Scientist: How does a nanobody grip a largely helical surface where aromatic and greasy side chains lie among charged ones? That is the problem posed by this site on ribonuclease H from Bacteria candidate phyla.

The target sequence is: MEKPSVTTPKNDNVVVGDTTVSGEVIIYADGGSRGNPGQSASGFVIKDADDRVLFKGGEYVGITTNNQAEYQAVKLALEKALELGAKKVKLRLDSLLVVNQLNGSYKIRNRDLWSIHMFIKDLIGRFESFSVSHVRREFNKEADAMVNKILDEHDG

The starting nanobody is: QVQLVESGGGLVQAGGSLRLSCAASGRTSGIIAMGWFRQAPGKEREFVAVVAWDDGDTDYAHSVKGRFTISRDNAKNTVYLQMNSLKPEDTAVYYCAVDAPIRDRGSLLYWGQGTQVTVSS

Predicted structure:
Amino acid sequence: MEKPSVTTPKNDNVVVGDTTVSGEVIIYADGGSRGNPGQSASGFVIKDADDRVLFKGGEYVGITTNNQAEYQAVKLALEKALELGAKKVKLRLDSLLVVNQLNGSYKIRNRDLWSIHMFIKDLIGRFESFSVSHVRREFNKEADAMVNKILDEHDG
Amino acid sequence: QVQLVESGGGLVQAGGSLRLSCAASGRTSGIIAMGWFRQAPGKEREFVAVVAWDDGDTDYAHSVKGRFTISRDNAKNTVYLQMNSLKPEDTAVYYCAVDAPIRDRGSLLYWGQGTQVTVSS
């Protein structure tokens, strides 16, 4: 019997201190746009070490690029992880470019991304440990579903 | 491991100018970028300007572009922010930040203590 899903969208009643024994969370984040640039949204899912969903979230980000939406998703997810009291973060993304930029393998040359990248580095520094890794799109479906839900709700 | 010392804040009338400086000391090898953020009362910290340490390339928040100029002195590990045509909405605590490598790979922002800039109307 699987553990029940912890949350629906916008539910932040999850008790992190009681349910994250190791202080570790696994975050799946995704951004997407309809057009590039186009209507864009950010989505993320935070799970504990037992794969139990602690929070699902996201936000409509306006007319922008897919890459901007992905960075916004990371920012939102890390902010929520701090609010939930997480100590150790494993971040998973399906954009190899963003993974390599966050782990320092690639330089950020797009000036529109410098400010959000700097904010993300500040957030990362607040955790006891942090790692980011690439996952295939089929393993990022929950975050992608949040993106599509937000875009669909915005379009009415 | 990296200490930042900011200076140059103060009170100035709208339309005036201030020059902020921030010197990095300690483990300063491998600095990637230095920059400025600001935080007004009741607001989140926001990006102002950044300069890349290797090639001097810069970026600015839209709200300050054309009025503020960031520059660096690599030999002194110091970044400057020239703020011209100041407006009351520029009133904030200005924080210096440095993006510097940590132990194996990756990097971390180190923050100064902040310096107050107050622009009276």

Colleague: Every structure and outcome here is computed, and none is measured. Numbering runs sequentially along each chain, without an antibody scheme. Initially, the binder's CDR2 loop meets target K107, R111 and W114, while CDR3 and the framework cover target S115, M118, K121 and D122. Each round is compared with the best design so far.

Scientist: What is the expected outcome of D99E with I102V, both in CDR3?

Colleague: Probably improved binding, so both stay. D99 rests against target K121, whereas the longer E99 hydrogen-bonds to target H117. Binder position 102 has no steady contact either way. Extra reach is a plausible explanation, though the pairing leaves the credit uncertain.

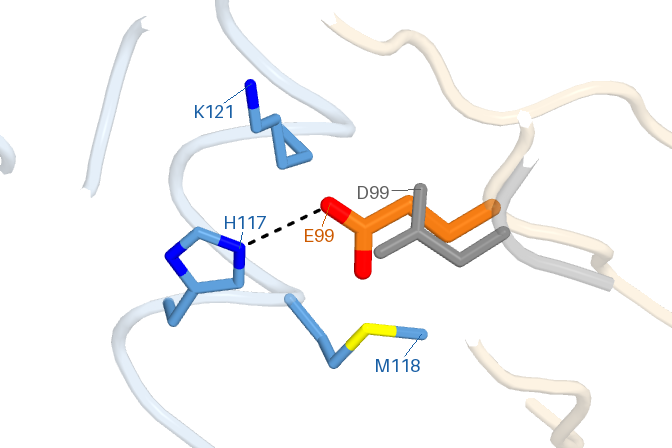
D99E beside target H117, M118 and K121, with the old side chain gray, the new one orange and target residues blue. The close-ups each come from a single predicted structure, whose polar contacts are dashed; the text goes by what most predictions agree on, which may be fewer bonds.

Scientist: Could D57R in CDR2 with L109I in CDR3 tighten the hold?

Colleague: No, the predicted hold is far looser, with no reliable pose. D57 forms a salt bridge with target R111, which an arginine might repel. L109 lies against target M118, K121 and D122, where isoleucine's earlier branch might fit poorly.

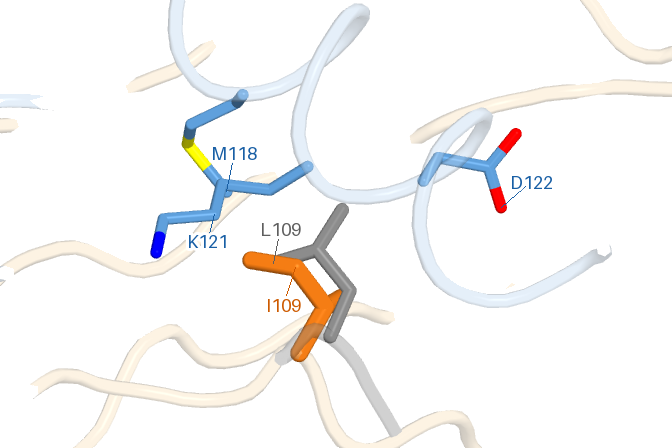
L109I with target M118, K121 and D122.

Scientist: Does A52I in CDR2 with E99Y strengthen binding?

Colleague: No, predicted binding weakens, and the pose is uncertain. Small A52 sits against target W114, so isoleucine may crowd it. Tyrosine also replaces the carboxylate that bonds to target H117.

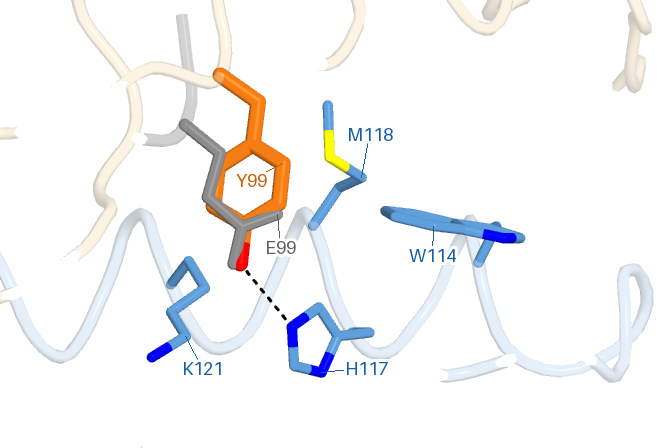
E99Y with target W114, H117, M118 and K121.

Scientist: What should we expect from E99G with G106S in CDR3?

Colleague: Probably diminished binding, without a dependable pose. Glycine has no side chain to reach target H117. G106 makes a backbone hydrogen bond with target N103, but whether serine disturbs it is unclear.

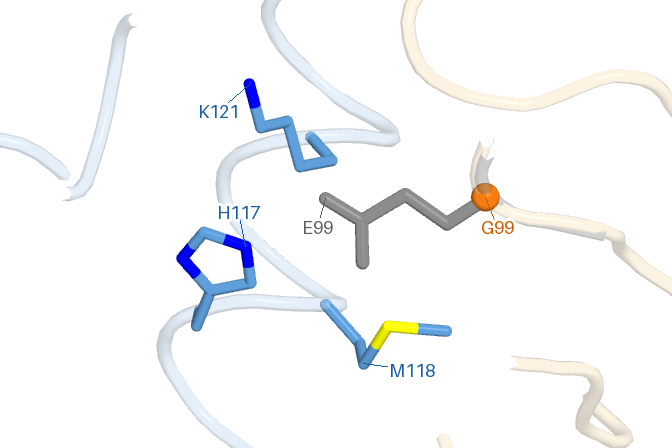
E99G, laid onto the earlier design's pose, with target H117, M118 and K121.

Scientist: Could L109R alone give a tighter hold?

Colleague: No, a far looser one is predicted, and the binder has no convincing placement. Although target D122 offers an opposite charge, the leucine also covers target M118 and K121. I infer that this spot needs compact, nonpolar packing.

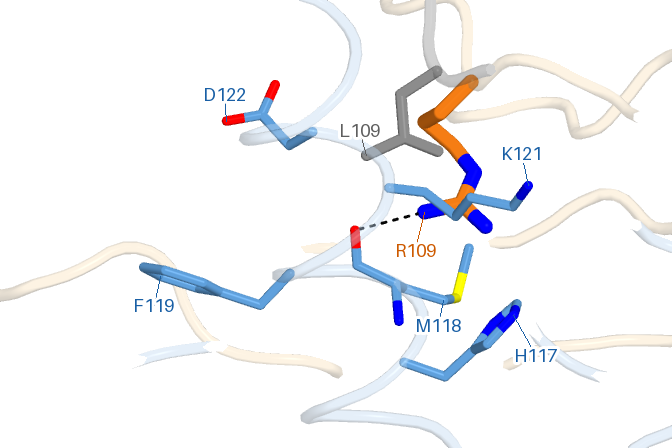
L109R with target H117, M118, F119, K121 and D122.

Scientist: Does G106Q with S107D in CDR3 strengthen the interaction?

Colleague: No, it is computed to weaken, leaving the pose unresolved. S107 hydrogen-bonds to target K121, with the backbone involved too. Aspartate might seem a natural partner for lysine, but may not preserve that geometry. Glutamine could instead be responsible, by disturbing the bond to target N103.

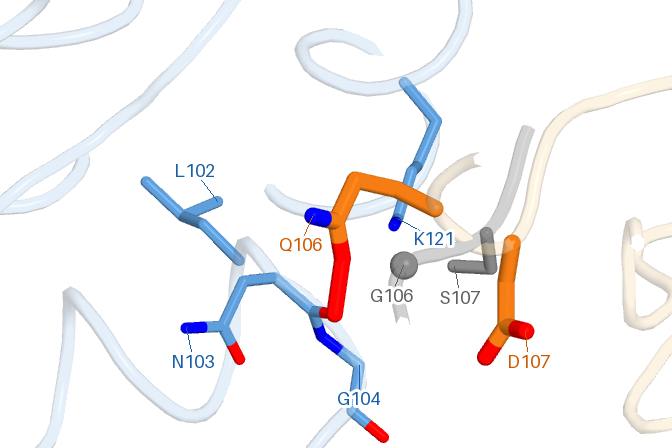
S107D and G106Q with target L102, N103, G104 and K121.

Scientist: What is the forecast for D55W with D57N in CDR2?

Colleague: Probably much improved binding, and both are carried forward. D55 only grazes target K107 and R109, while W55 lies against that arginine, a good partner for an aromatic ring. N57 still touches target R111 but gives up the salt bridge. The pose also shifts, bringing binder I32 and A33 onto target W114, so the benefit may be spread around.

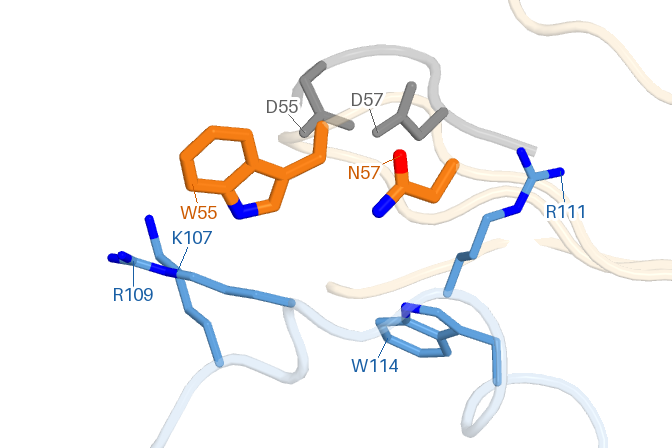
D57N and D55W with target K107, R109, R111 and W114.

Scientist: Could G106L tighten the grip?

Colleague: Yes, a tighter grip is predicted, so it joins the best design so far. Glycine's backbone bond with target N103 gives way to light contact with target N103 and F130, which hardly explains the gain. Evidently this position can accept more than glycine.

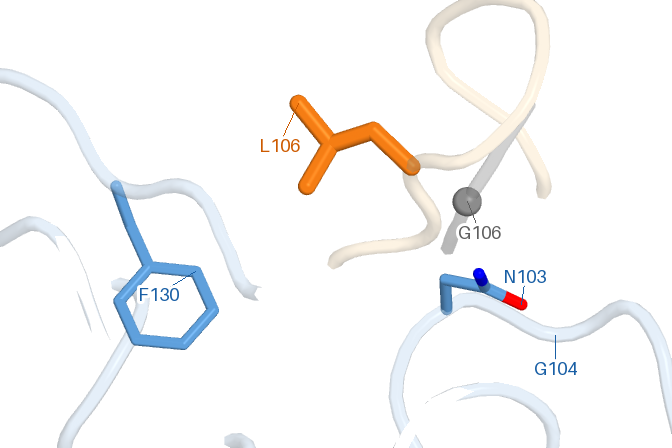
G106L with target N103, G104 and F130.

Scientist: Does V50I with A52I in CDR2 strengthen binding?

Colleague: No, modelled binding gets much weaker. Both positions still touch target W114, and position 50 keeps target M118. However, binder A33 leaves target W114, and framework R45 loses its salt bridge to target D122. The added bulk may keep the surfaces from seating properly.

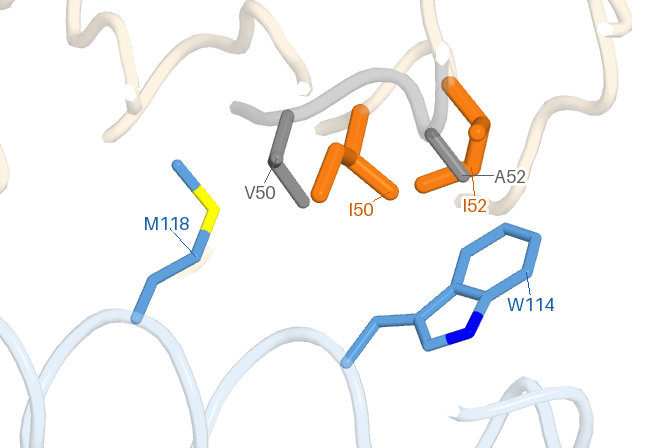
V50I and A52I with target W114 and M118.

Scientist: What is expected of N57D with R105F in CDR3?

Colleague: Probably unchanged binding, and neither is kept. N57, which by now hydrogen-bonds to the backbone of target R109, becomes an aspartate resting on target R111. R105 lies against target N103, whereas phenylalanine merely brushes target N103, G104 and S105. Either both substitutions are tolerated or their effects cancel.

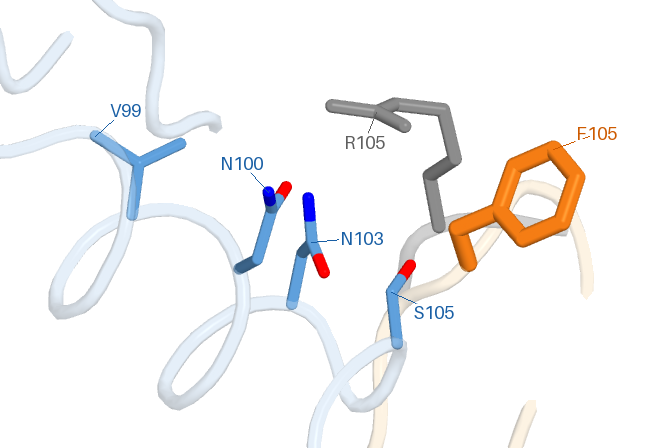
R105F with target V99, N100, N103 and S105.

Scientist: Could W55D with N57D give a firmer hold?

Colleague: No, the predicted hold is far looser. W55 now covers target K107 and R109, and aspartate finds no steady contact there. D57 touches target R111 and W114 but lacks the bond to target R109. Since N57D seems tolerated in the previous round, I suspect the missing ring matters more.

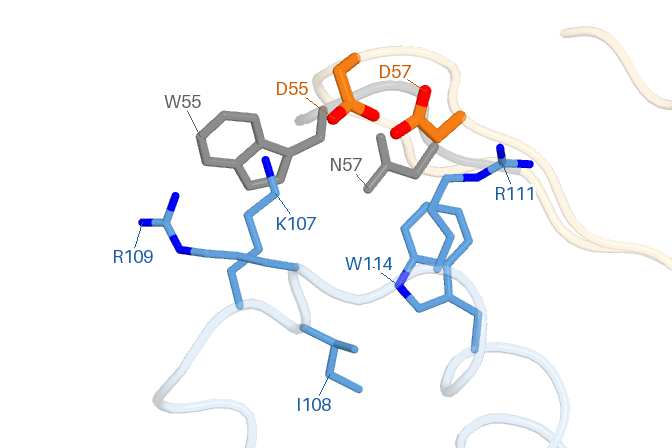
N57D and W55D with target K107, I108, R109, R111 and W114.

Scientist: Does R105K strengthen the hold?

Colleague: No, predicted binding stays roughly where it is, and arginine remains. Both long, positive side chains lie against target N103, so arginine's particular head group seems dispensable.

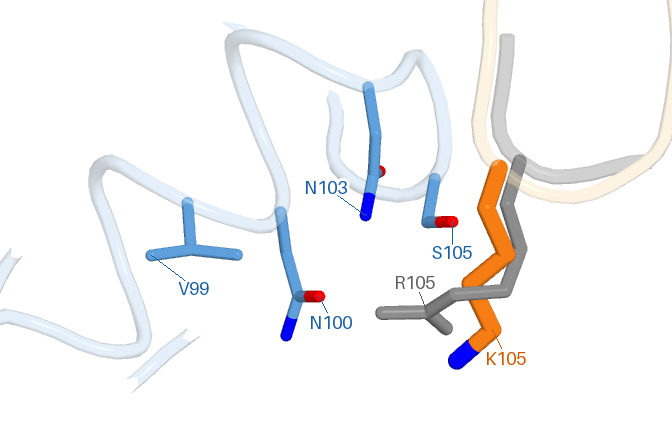
R105K with target V99, N100, N103 and S105.

Scientist: What outcome is likely for A33N in CDR1 with L106G?

Colleague: Probably greatly diminished binding. Alanine nestles against target W114, while the larger, polar asparagine has no steady contact. Glycine only skims target N103 and undoes an earlier gain. The pose shifts too, costing binder D54 its salt bridge to target K107 and binder N57 its bond to target R109.

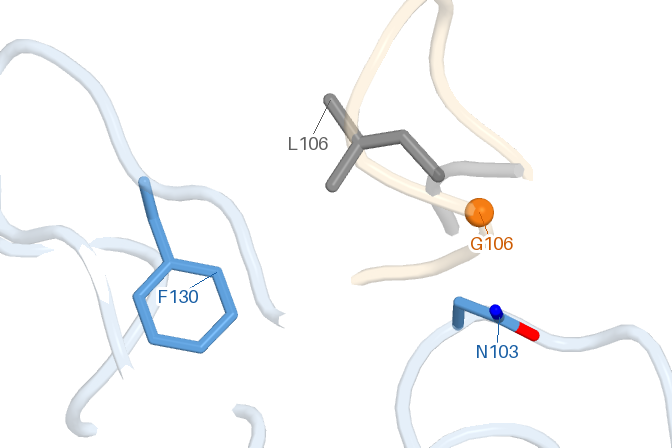
L106G with target N103 and F130.

Scientist: Could T58K in CDR2 with L109G tighten the hold?

Colleague: No, a much looser hold is expected. T58 scarcely meets target R111, and lysine makes no lasting contact. Glycine leaves target M118, K121 and D122 almost uncovered, the pose moves, and framework F37 and R45 lose target D122. Removing leucine is the likelier cause.

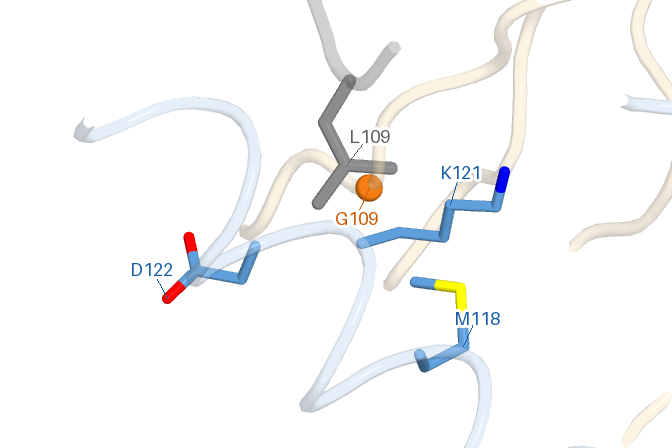
L109G with target M118, K121 and D122.

Scientist: Does A33L with L109Q strengthen binding?

Colleague: No, computed binding gets far weaker. L33 keeps target W114 and adds target M118, while Q109 touches the same residues as leucine. Yet F37 and R45 again lose target D122, and binder D59 approaches the like charge of target D112. Crowding at 33 or polarity at 109 could be responsible, so touching the same residues does not ensure the same fit.

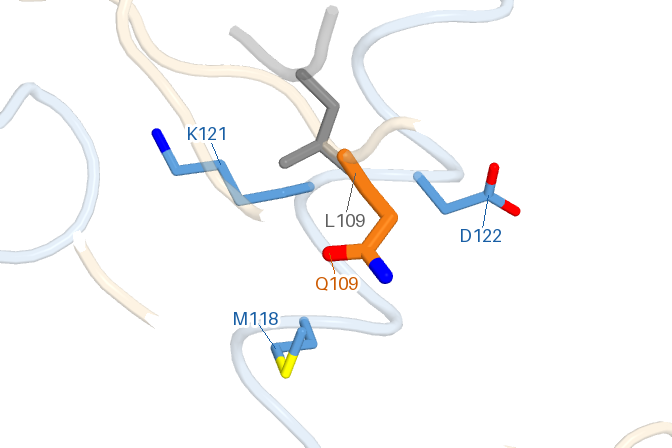
L109Q with target M118, K121 and D122.

Scientist: What is the prediction for D59A in CDR2 with S107D?

Colleague: Probably much diminished binding, with no trustworthy pose. D59 rests on target W114 and hydrogen-bonds to the side chain and backbone of target S115, which alanine's methyl cannot do. S107D again alters a partner of target K121, so the effects cannot be separated.

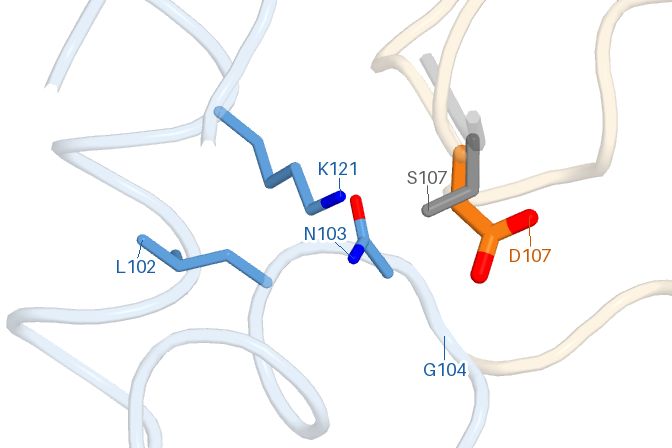
S107D with target L102, N103, G104 and K121.

Scientist: Could D54Y with W55D in CDR2 tighten the grip?

Colleague: Yes, the modelled grip is tighter, and both are adopted. D54 trades its salt bridge with target K107 for a tyrosine that lies against target K107 and W114 and hydrogen-bonds to the backbone of target I108. D55 gives up tryptophan's packing and just grazes target I108. The ring at 54 plausibly makes up for the one lost at 55.

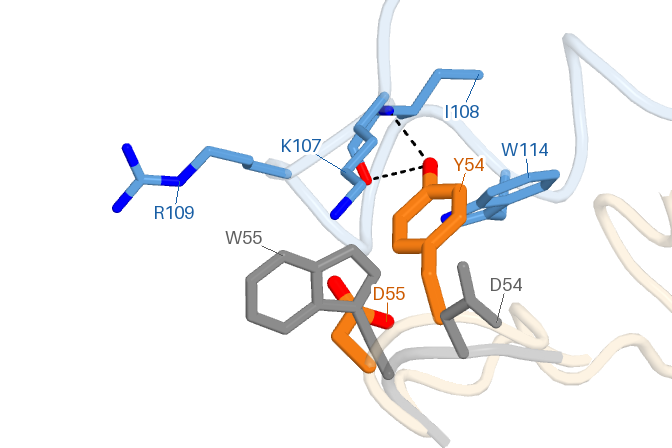
D54Y and W55D with target K107, I108, R109 and W114.

Scientist: Does V50K with R105H strengthen binding?

Colleague: No, predicted binding is far weaker, and the pose is in doubt. V50 sits on target W114 and M118, where lysine would probably bury a charge. R105 now hydrogen-bonds to target N100, which the shorter histidine may not reach. Given the earlier tolerance at 105, I suspect V50K more.

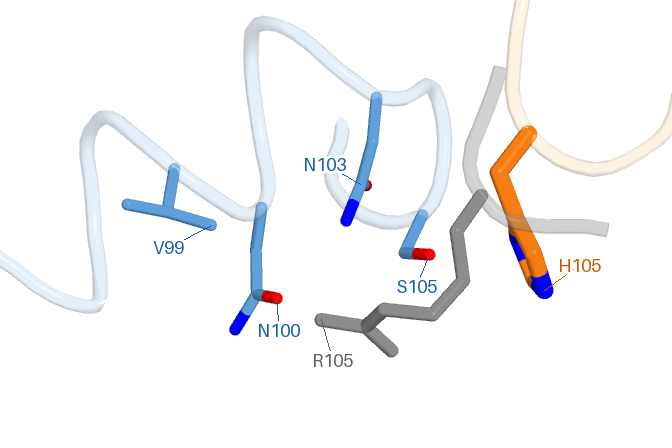
R105H with target V99, N100, N103 and S105.

Scientist: Which design comes out best overall?

Colleague: The one carrying D54Y, D57N, D99E, I102V and G106L, with position 55 back at aspartate. It is predicted to bind far better than the start, with a confidently modelled interface.

Its sequence is: QVQLVESGGGLVQAGGSLRLSCAASGRTSGIIAMGWFRQAPGKEREFVAVVAWYDGNTDYAHSVKGRFTISRDNAKNTVYLQMNSLKPEDTAVYYCAVEAPVRDRLSLLYWGQGTQVTVSS

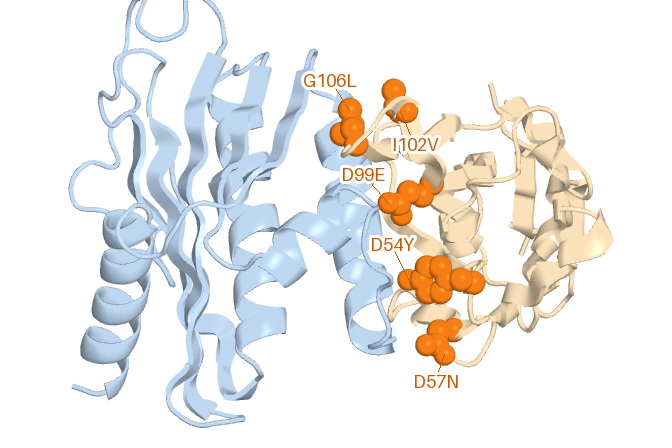
The whole final complex, with the target pale blue, the binder pale orange and side chains that differ from the start as orange spheres.

Scientist: So what does this target want from a binder?

Colleague: The predictions favor a close nonpolar fit over target W114 and M118, using small binder A33, V50 and A52 alongside framework F37 and F47. Binder L109 covers target M118, K121 and D122, and every design replacing it fares far worse. An aromatic ring at binder 54 or 55 is favored near target K107, as is leucine at 106 by target N103.

Around that core, they favor well-placed polar groups: binder E99 for target H117 and K121, D59 for target S115, S107 for target K121, and framework R45 and E44 for target D122 and R126. Binder 105 accepts arginine or lysine, and 57 appears to accept asparagine or aspartate.

They argue against extra bulk or charge beside target W114, and against adding a charge simply because its opposite is nearby. Most substitutions come in pairs, so the evidence for individual residues is firmest for leucine over glycine at 106 and leucine over arginine at 109.